# Mutating a nanobody against a DUF493 domain-containing protein

The target is a DUF493 domain-containing protein from Bacteroidota.

Target sequence: MNDPYEKLRVQLELQEWPNVFMFKFIVPNTSEKVALASALFDDSADLTLRPSSKGTYMSVSAKELMMSVDSIIEKYKRASQIEGLVAL

Starting nanobody, numbered sequentially along the chain: QVQLQESGGGLVAAGGSLRLSCAASGNVFGINAEGWYRQAPGKERELVASILLLGKTFYADSVKGRFTISRDNAKNTVYLAMASLKPEDTAVYYCAAAVDPKVTDNPRDLVEYDYWGQGTQVTVSS

This is the structural model for those sequences.
Amino acid sequence: MNDPYEKLRVQLELQEWPNVFMFKFIVPNTSEKVALASALFDDSADLTLRPSSKGTYMSVSAKELMMSVDSIIEKYKRASQIEGLVAL
Amino acid sequence: QVQLQESGGGLVAAGGSLRLSCAASGNVFGINAEGWYRQAPGKERELVASILLLGKTFYADSVKGRFTISRDNAKNTVYLAMASLKPEDTAVYYCAAAVDPKVTDNPRDLVEYDYWGQGTQVTVSS
């Protein structure tokens, strides 16, 4: 099985950690999907929701202080369990 | 800011192959999506292929199976391998990158790109 995170890991390791990281996820614009994506972040995250022009999709962006590359990868893995989510 | 530099365009016979390169420089760490677009004379610019942060790819139906997008993160370079080229592939090809894009309503062209290269001409002769 290919590791879809290998290239992301290489890119992240070019930067020093801990650091602020911005996650950006796109989900279908339903209350269920928006809630699932938002729940990936705790109440302290700087969360921004922006719908597409016709409202088909929702962009869920969050700034968080991340301690390590592994912690970032783990969040992407949790996000991947949400059907229809695309990570940017 | 992000700067994009395309290379690899040129004249090629039908059935031939080319590989386009797009080197990114500047604040490349924030790039979330990259893509190749093309524009033939008198036509609208169209998405050819895109690749997202985690490696998910999208292709226009007209190039699927013939073109391959790939990324070398160590070199901050995106490639478009074009095989089985046809005269209708003749166009100016543009590299694009998105840092903090707006999301579109088009599932095949999901993000609005912020940065664009100057374009490289691909001409496929019969």

Every structure and binding outcome here is computed, and none has been measured.

## 1. N32→Y + L54→I + D100→N

The binder's N32 (CDR1) rests on target L88, its L54 (CDR2) meets target Y5, L8, Y76 and A87, and its D100 (CDR3) forms salt bridges with target K24 and R50. In this variant, predicted recognition of the target is better, and it becomes the parent.

Y32 keeps L88, adds target M22 and K24, and hydrogen-bonds to the M22 backbone. I54 retains only L8 and Y76, while N100 gives up the salt bridges. The aromatic ring may outweigh those losses, though no mutation is isolated.

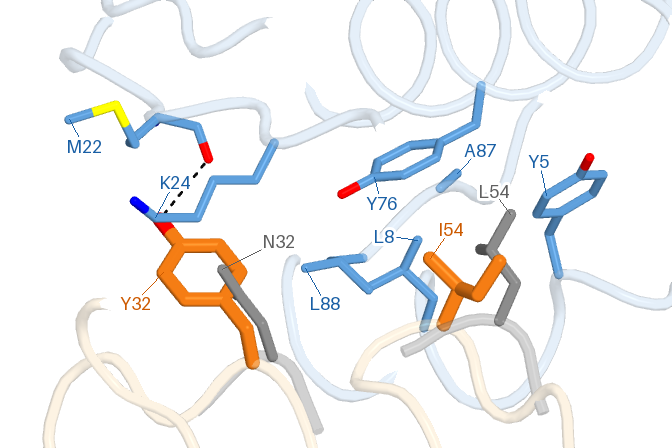
L54→I and N32→Y near target L8, M22, K24, Y76 and L88, with old side chains gray, new ones orange and target residues blue. In every panel, a dashed line is a polar contact in that particular model; a bond that most other predictions lack is treated as absent in the text.

## 2. D105→I

In CDR3, D105 hydrogen-bonds to the side chains of target S52 and T56 and to the loop backbone from S53 to T56. D105→I appears to compromise predicted binding severely.

No reliable pose emerges. Isoleucine's side chain cannot hydrogen-bond, so the loop probably loses the carboxylate that anchors it.

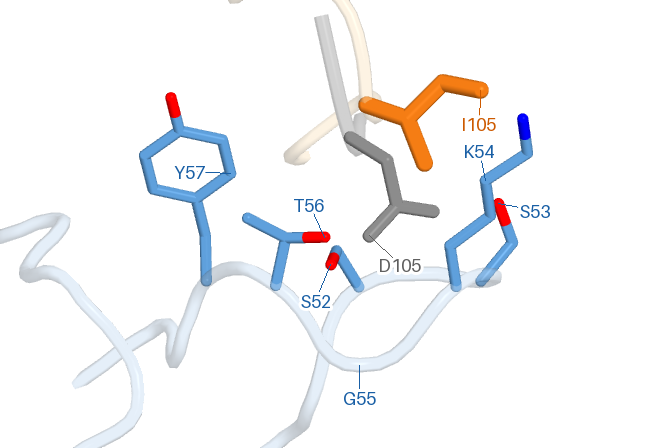
D105→I beside the target segment S52 to Y57.

## 3. F58→L + N100→Q + L110→V

The binder's F58 (CDR2) grazes target V86, its N100 grazes target K24, and its L110 (CDR3) lies against target Y57 and V86. The variant's modelled grip loosens sharply.

Its placement is uncertain. Valine may be too short to cover leucine's hydrophobic patch, but the other mutations could contribute.

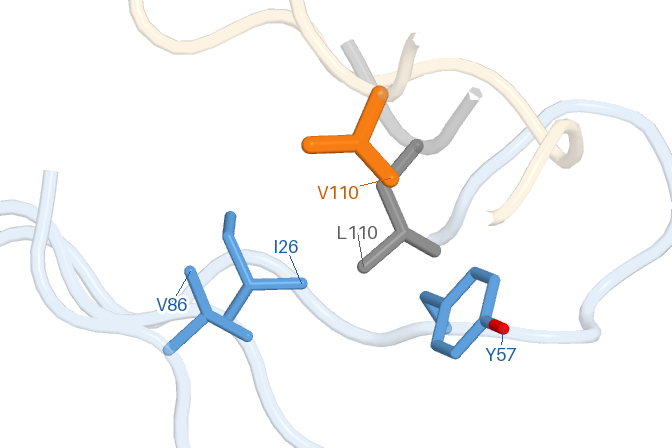
L110→V near target I26, Y57 and V86.

## 4. N100→S + D105→Y + N106→L + P107→I

Besides the binder's N100 and its loop-binding D105, this step replaces N106 and P107, which brush target Y57. With these mutations in place, predicted binding falls steeply.

The complex cannot be modelled with confidence. Given step 2, losing D105 could be explanation enough.

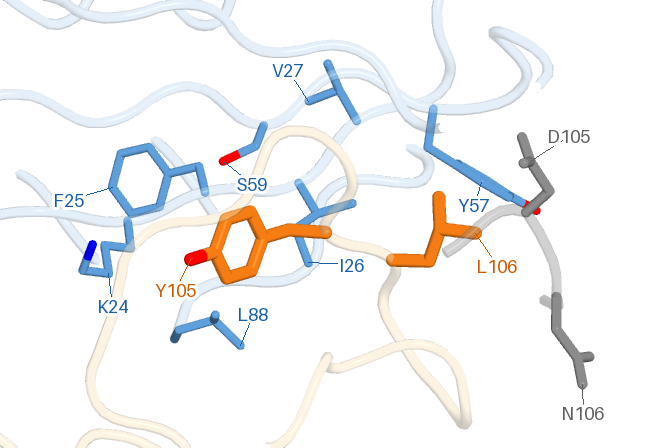
D105→Y and N106→L, overlaid on the parent's pose, near target K24, I26, Y57 and S59.

## 5. I54→L + N100→D + P101→G

The binder's I54 touches target L8 and Y76, while its P101 (CDR3) presses against target K24 and its N100 only skims that lysine. The combination seems to diminish predicted affinity greatly.

L54 regains target A87, D100 pairs with target R50 again, and G101 makes a backbone hydrogen bond to target S59. However, binder Y32 loses target M22, and binder K102 comes near the like-charged R50. Glycine may let CDR3 rearrange at a cost the salt bridge cannot repay.

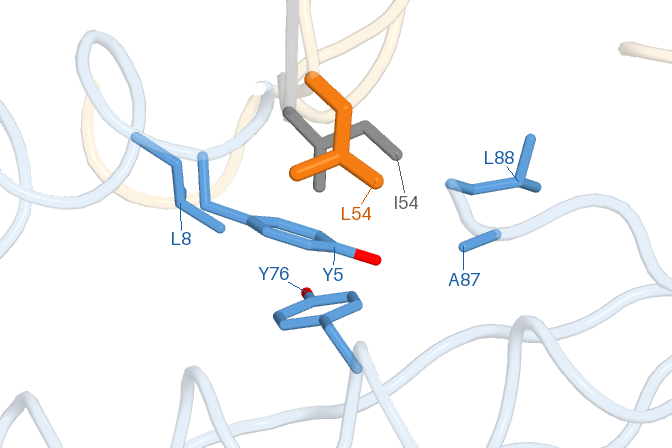
I54→L near target Y5, L8, Y76 and A87.

## 6. I54→A

The binder's I54 sits against L8 and Y76, both on target helices. Carrying I54→A, the nanobody is predicted to be a stronger binder than the parent, and replaces it.

A54 trades L8 for target A87 and keeps Y76. The site is probably tight, so a methyl group seats more comfortably than a branched chain.

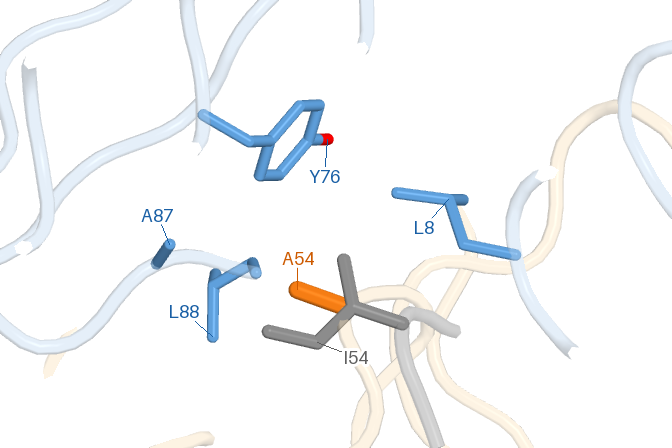
I54→A near target L8, Y76 and A87.

## 7. Y32→W + F58→S + V103→N

The binder's Y32 covers target M22, K24 and L88, its F58 grazes target V86, and its V103 (CDR3) nestles among target I26, S52, Y57 and S59. Predicted recognition of the target is far poorer in this variant.

No dependable pose is found. A polar amide may suit valine's partly hydrophobic niche badly, although V103→N is not tested alone.

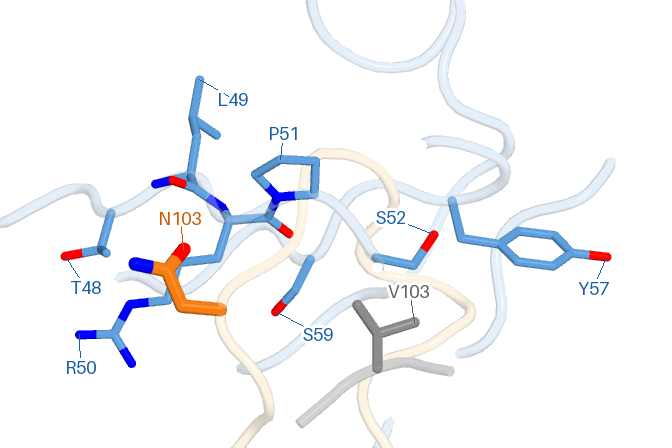
V103→N, overlaid on the parent's pose, near target S52, Y57 and S59.

## 8. A54→T + F58→Y + D105→T + P107→G

The binder's A54 touches target Y76 and A87, and its D105 holds the target's S52–T56 loop. Its F58 and P107 lightly touch target V86 and Y57, respectively. In the model, these mutations appear to compromise binding badly.

The pose is again unresolved. Threonine is polar but uncharged and probably cannot reproduce aspartate's hydrogen bonds, though the other changes may also matter.

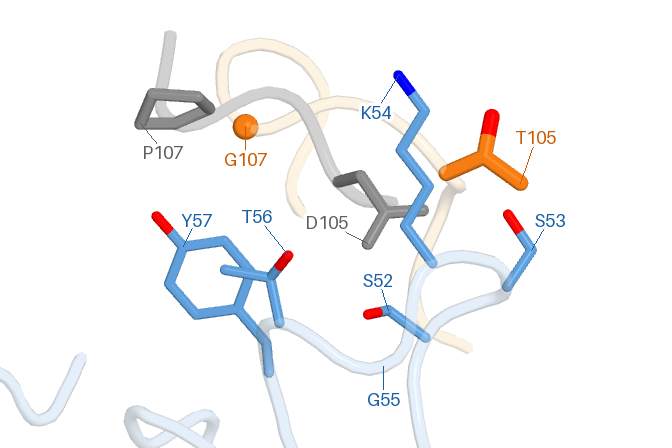
D105→T and P107→G beside the target segment S52 to Y57.

## 9. Y32→N + A54→L + P101→G

The binder's Y32 spans target M22, K24 and L88, its A54 meets target Y76 and A87, and its P101 lies on K24 and L88. The variant's predicted grip loosens greatly.

N32 keeps only L88, G101 hardly reaches K24, and binder V103 loses target Y57. L54 reaches target Y5, L8 and Y76. Removing both rings likely leaves the target strand poorly covered, while leucine may crowd the helices.

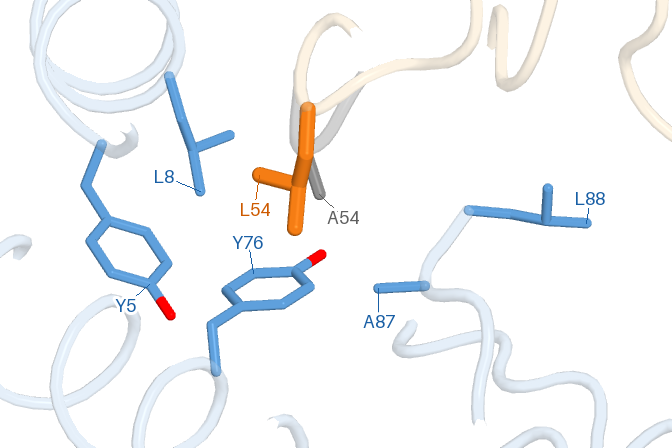
A54→L near target Y5, L8, Y76 and A87.

## 10. L52→F + L53→Q + V103→I + T104→D

In CDR2, L52 touches target L88 and L53 touches target L8. In CDR3, V103 fits among target I26, S52, Y57 and S59, with T104 skimming S52 and Y57. With all four mutations in place, computed binding falls markedly.

The pose shifts. F52 keeps L88, Q53 meets target F21 and hydrogen-bonds to the M22 backbone, and both I103 and D104 hydrogen-bond to target S53. Yet I103 loses Y57 and S59, and binder Y32 loses its hydrogen bond to M22. The new bonds apparently do not compensate for the disturbed fit.

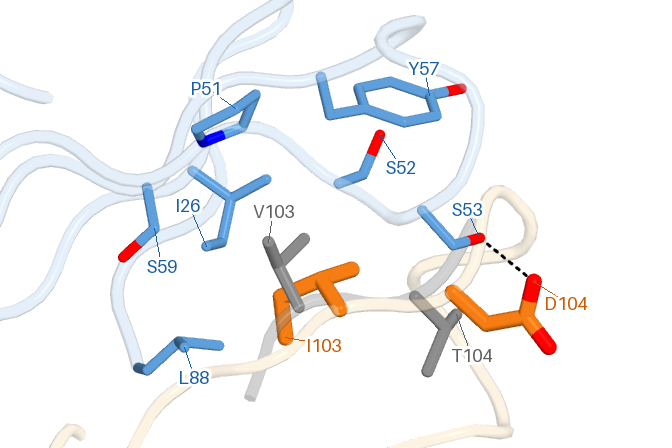
V103→I and T104→D near target I26, S52, S53 and Y57.

## 11. Y32→W + L53→F + K56→T + T104→N

The binder's Y32 lies over target M22, K24 and L88, and its L53 contacts target L8. Its K56 (CDR2) grazes target V86, and its T104 grazes target S52 and Y57. Together, the mutations seem to enhance predicted affinity, making this the new parent.

W32 keeps tyrosine's partners without the hydrogen bond, and F53 bridges target L8, F21 and L88. Binder T56 and N104 remain peripheral, while framework N73 gains a hydrogen bond to target Q11. Broader aromatic packing is a plausible cause, though none of the mutations is isolated. Tryptophan's acceptance here also points suspicion in step 7 toward the other two mutations.

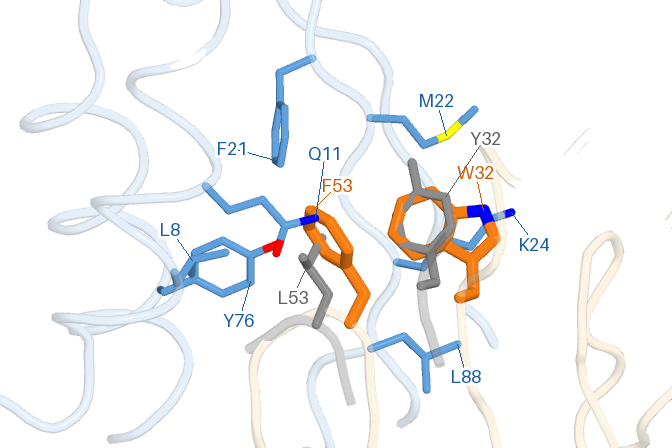
L53→F and Y32→W near target L8, F21, M22, K24 and L88.

## 12. F53→V + P101→L + N106→T

The binder's F53 joins target L8, F21 and L88, its P101 rests on target K24 and L88, and its N106 has no stable contact. Carrying these mutations, the nanobody is predicted to bind far more weakly than the parent.

No convincing complex forms in the model. Valine may underfill the aromatic site, and leucine lacks proline's backbone constraint.

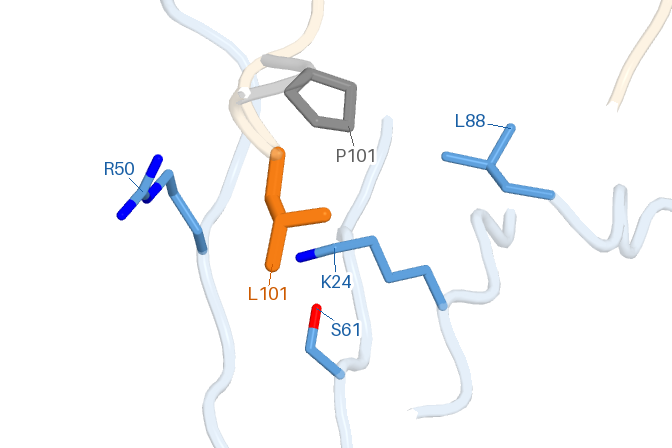
P101→L, overlaid on the parent's pose, near target K24, R50, S61 and L88.

## 13. N104→F

The binder's N104 only brushes target S52 and Y57. In the N104→F variant, predicted recognition is much poorer.

F104 brushes the same residues, so the contacts do not explain the drop.

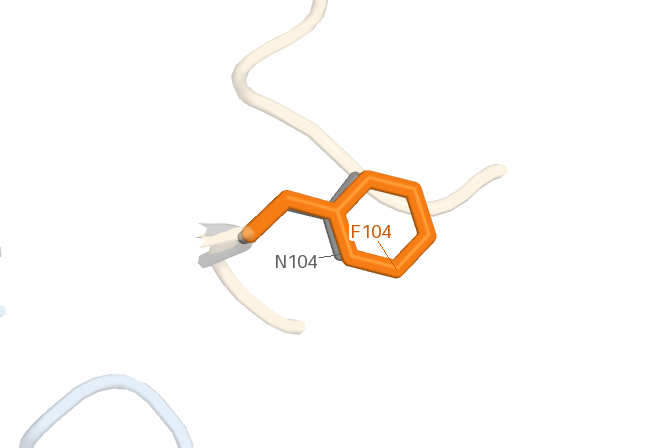
N104→F, with no target residue close enough to draw.

## 14. P101→M

The binder's P101 sits against target K24 and L88. P101→M appears to compromise modelled binding heavily.

M101 keeps K24, trades L88 for target S61 and makes a backbone hydrogen bond to target S59. Further along CDR3, V103 loses target Y57 and L110 loses target V86. Proline probably shapes the whole loop, which fits the losses seen in variants with glycine or leucine here.

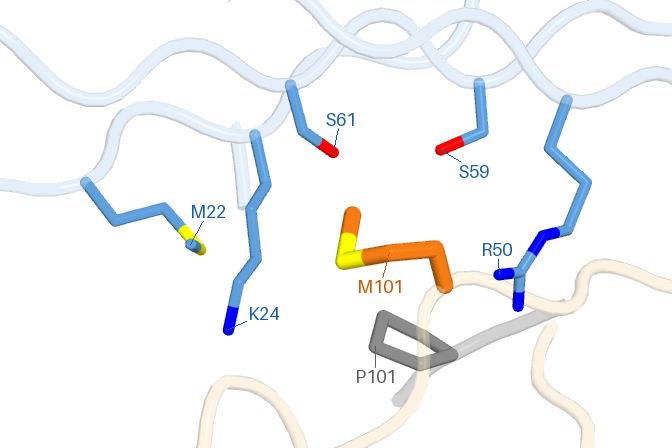
P101→M, with the parent overlaid on the new pose, near target K24, R50, S59 and S61.

## 15. L52→V

The binder's L52 leans on the target's terminal L88. With L52→V, the predicted grip loosens, though less drastically than in the previous step.

V52 still touches L88, but binder F53 loses that residue and binder A54 loses target A87. Leucine's length and shape may help seat its CDR2 neighbours.

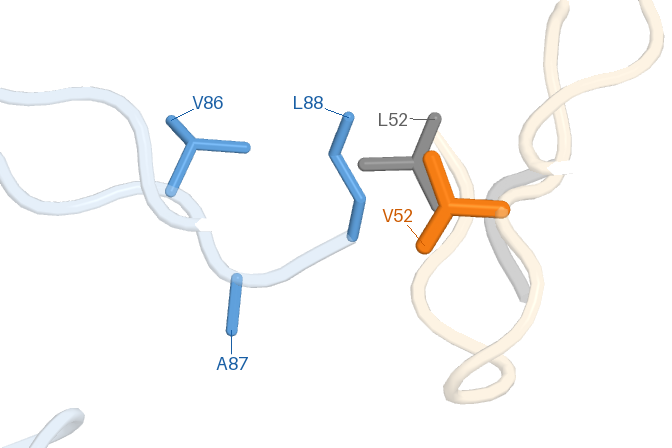
L52→V near target V86, A87 and L88.

## 16. F53→W + T56→N + P107→T + V111→Q

The binder's F53 fills the space between target L8, F21 and L88. Its T56 grazes target A87, its P107 target Y57, and its V111 target I26 and L88. With these mutations in place, predicted binding falls a long way.

No pose is trustworthy. Tryptophan may overfill the site, or the CDR3 changes may unsettle that loop.

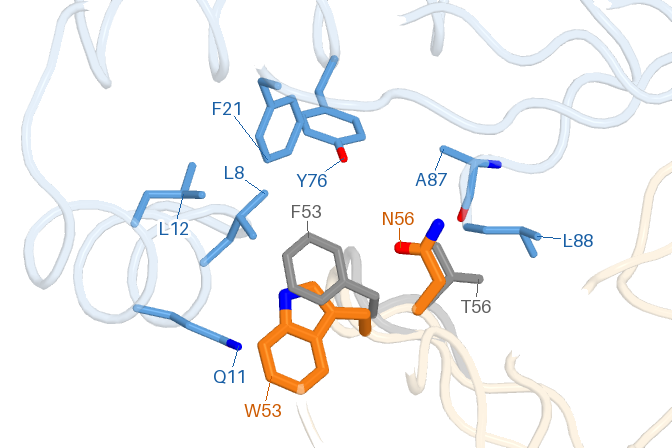
F53→W and T56→N, overlaid on the parent's pose, near target L8, F21, A87 and L88.

## 17. A54→Y

The binder's A54 tucks against target Y76 and A87. A54→Y seems to diminish predicted affinity drastically.

The model yields no credible pose. Tyrosine is probably too large, consistent with the gain from shrinking this side chain in step 6.

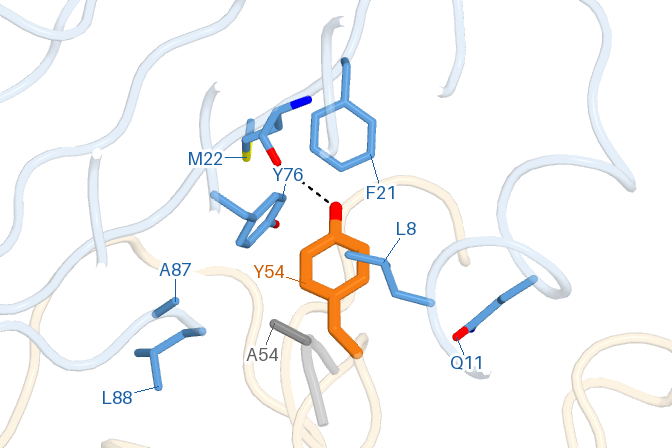
A54→Y near target L8, F21, Y76 and A87.

## What the predictions favor

The best design comes from step 11 and carries N32→W + L53→F + L54→A + K56→T + D100→N + T104→N relative to the start. It has a confidently modelled interface and is predicted to bind far better than the starting nanobody.

Final sequence: QVQLQESGGGLVAAGGSLRLSCAASGNVFGIWAEGWYRQAPGKERELVASILFAGTTFYADSVKGRFTISRDNAKNTVYLAMASLKPEDTAVYYCAAAVNPKVNDNPRDLVEYDYWGQGTQVTVSS

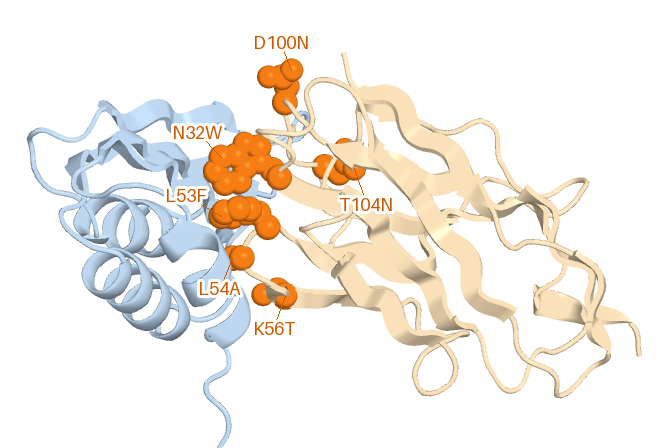
The final complex, with the target pale blue, the binder pale orange and side chains that differ from the start as orange spheres.

Around target L8, F21, M22, K24 and L88, the predictions favor aromatic packing from binder W32 and F53, though both were introduced alongside other mutations. Next to them, binder position 52 prefers leucine to valine, and position 54 prefers a small alanine against target Y76 and A87.

In CDR3, they favor the carboxylate of D105 for the target's S52–T56 loop and the rigid ring of P101 against target K24 and L88. Binder V103 and L110 supply aliphatic packing on target I26 and Y57, and seem worth keeping, although neither was varied alone.

The predictions argue against replacing binder P101 or D105, and against placing tyrosine at 54 or phenylalanine at 104. Salt bridges to target K24 and R50 appear dispensable, and extra hydrogen bonds do not seem worth disturbing the packing.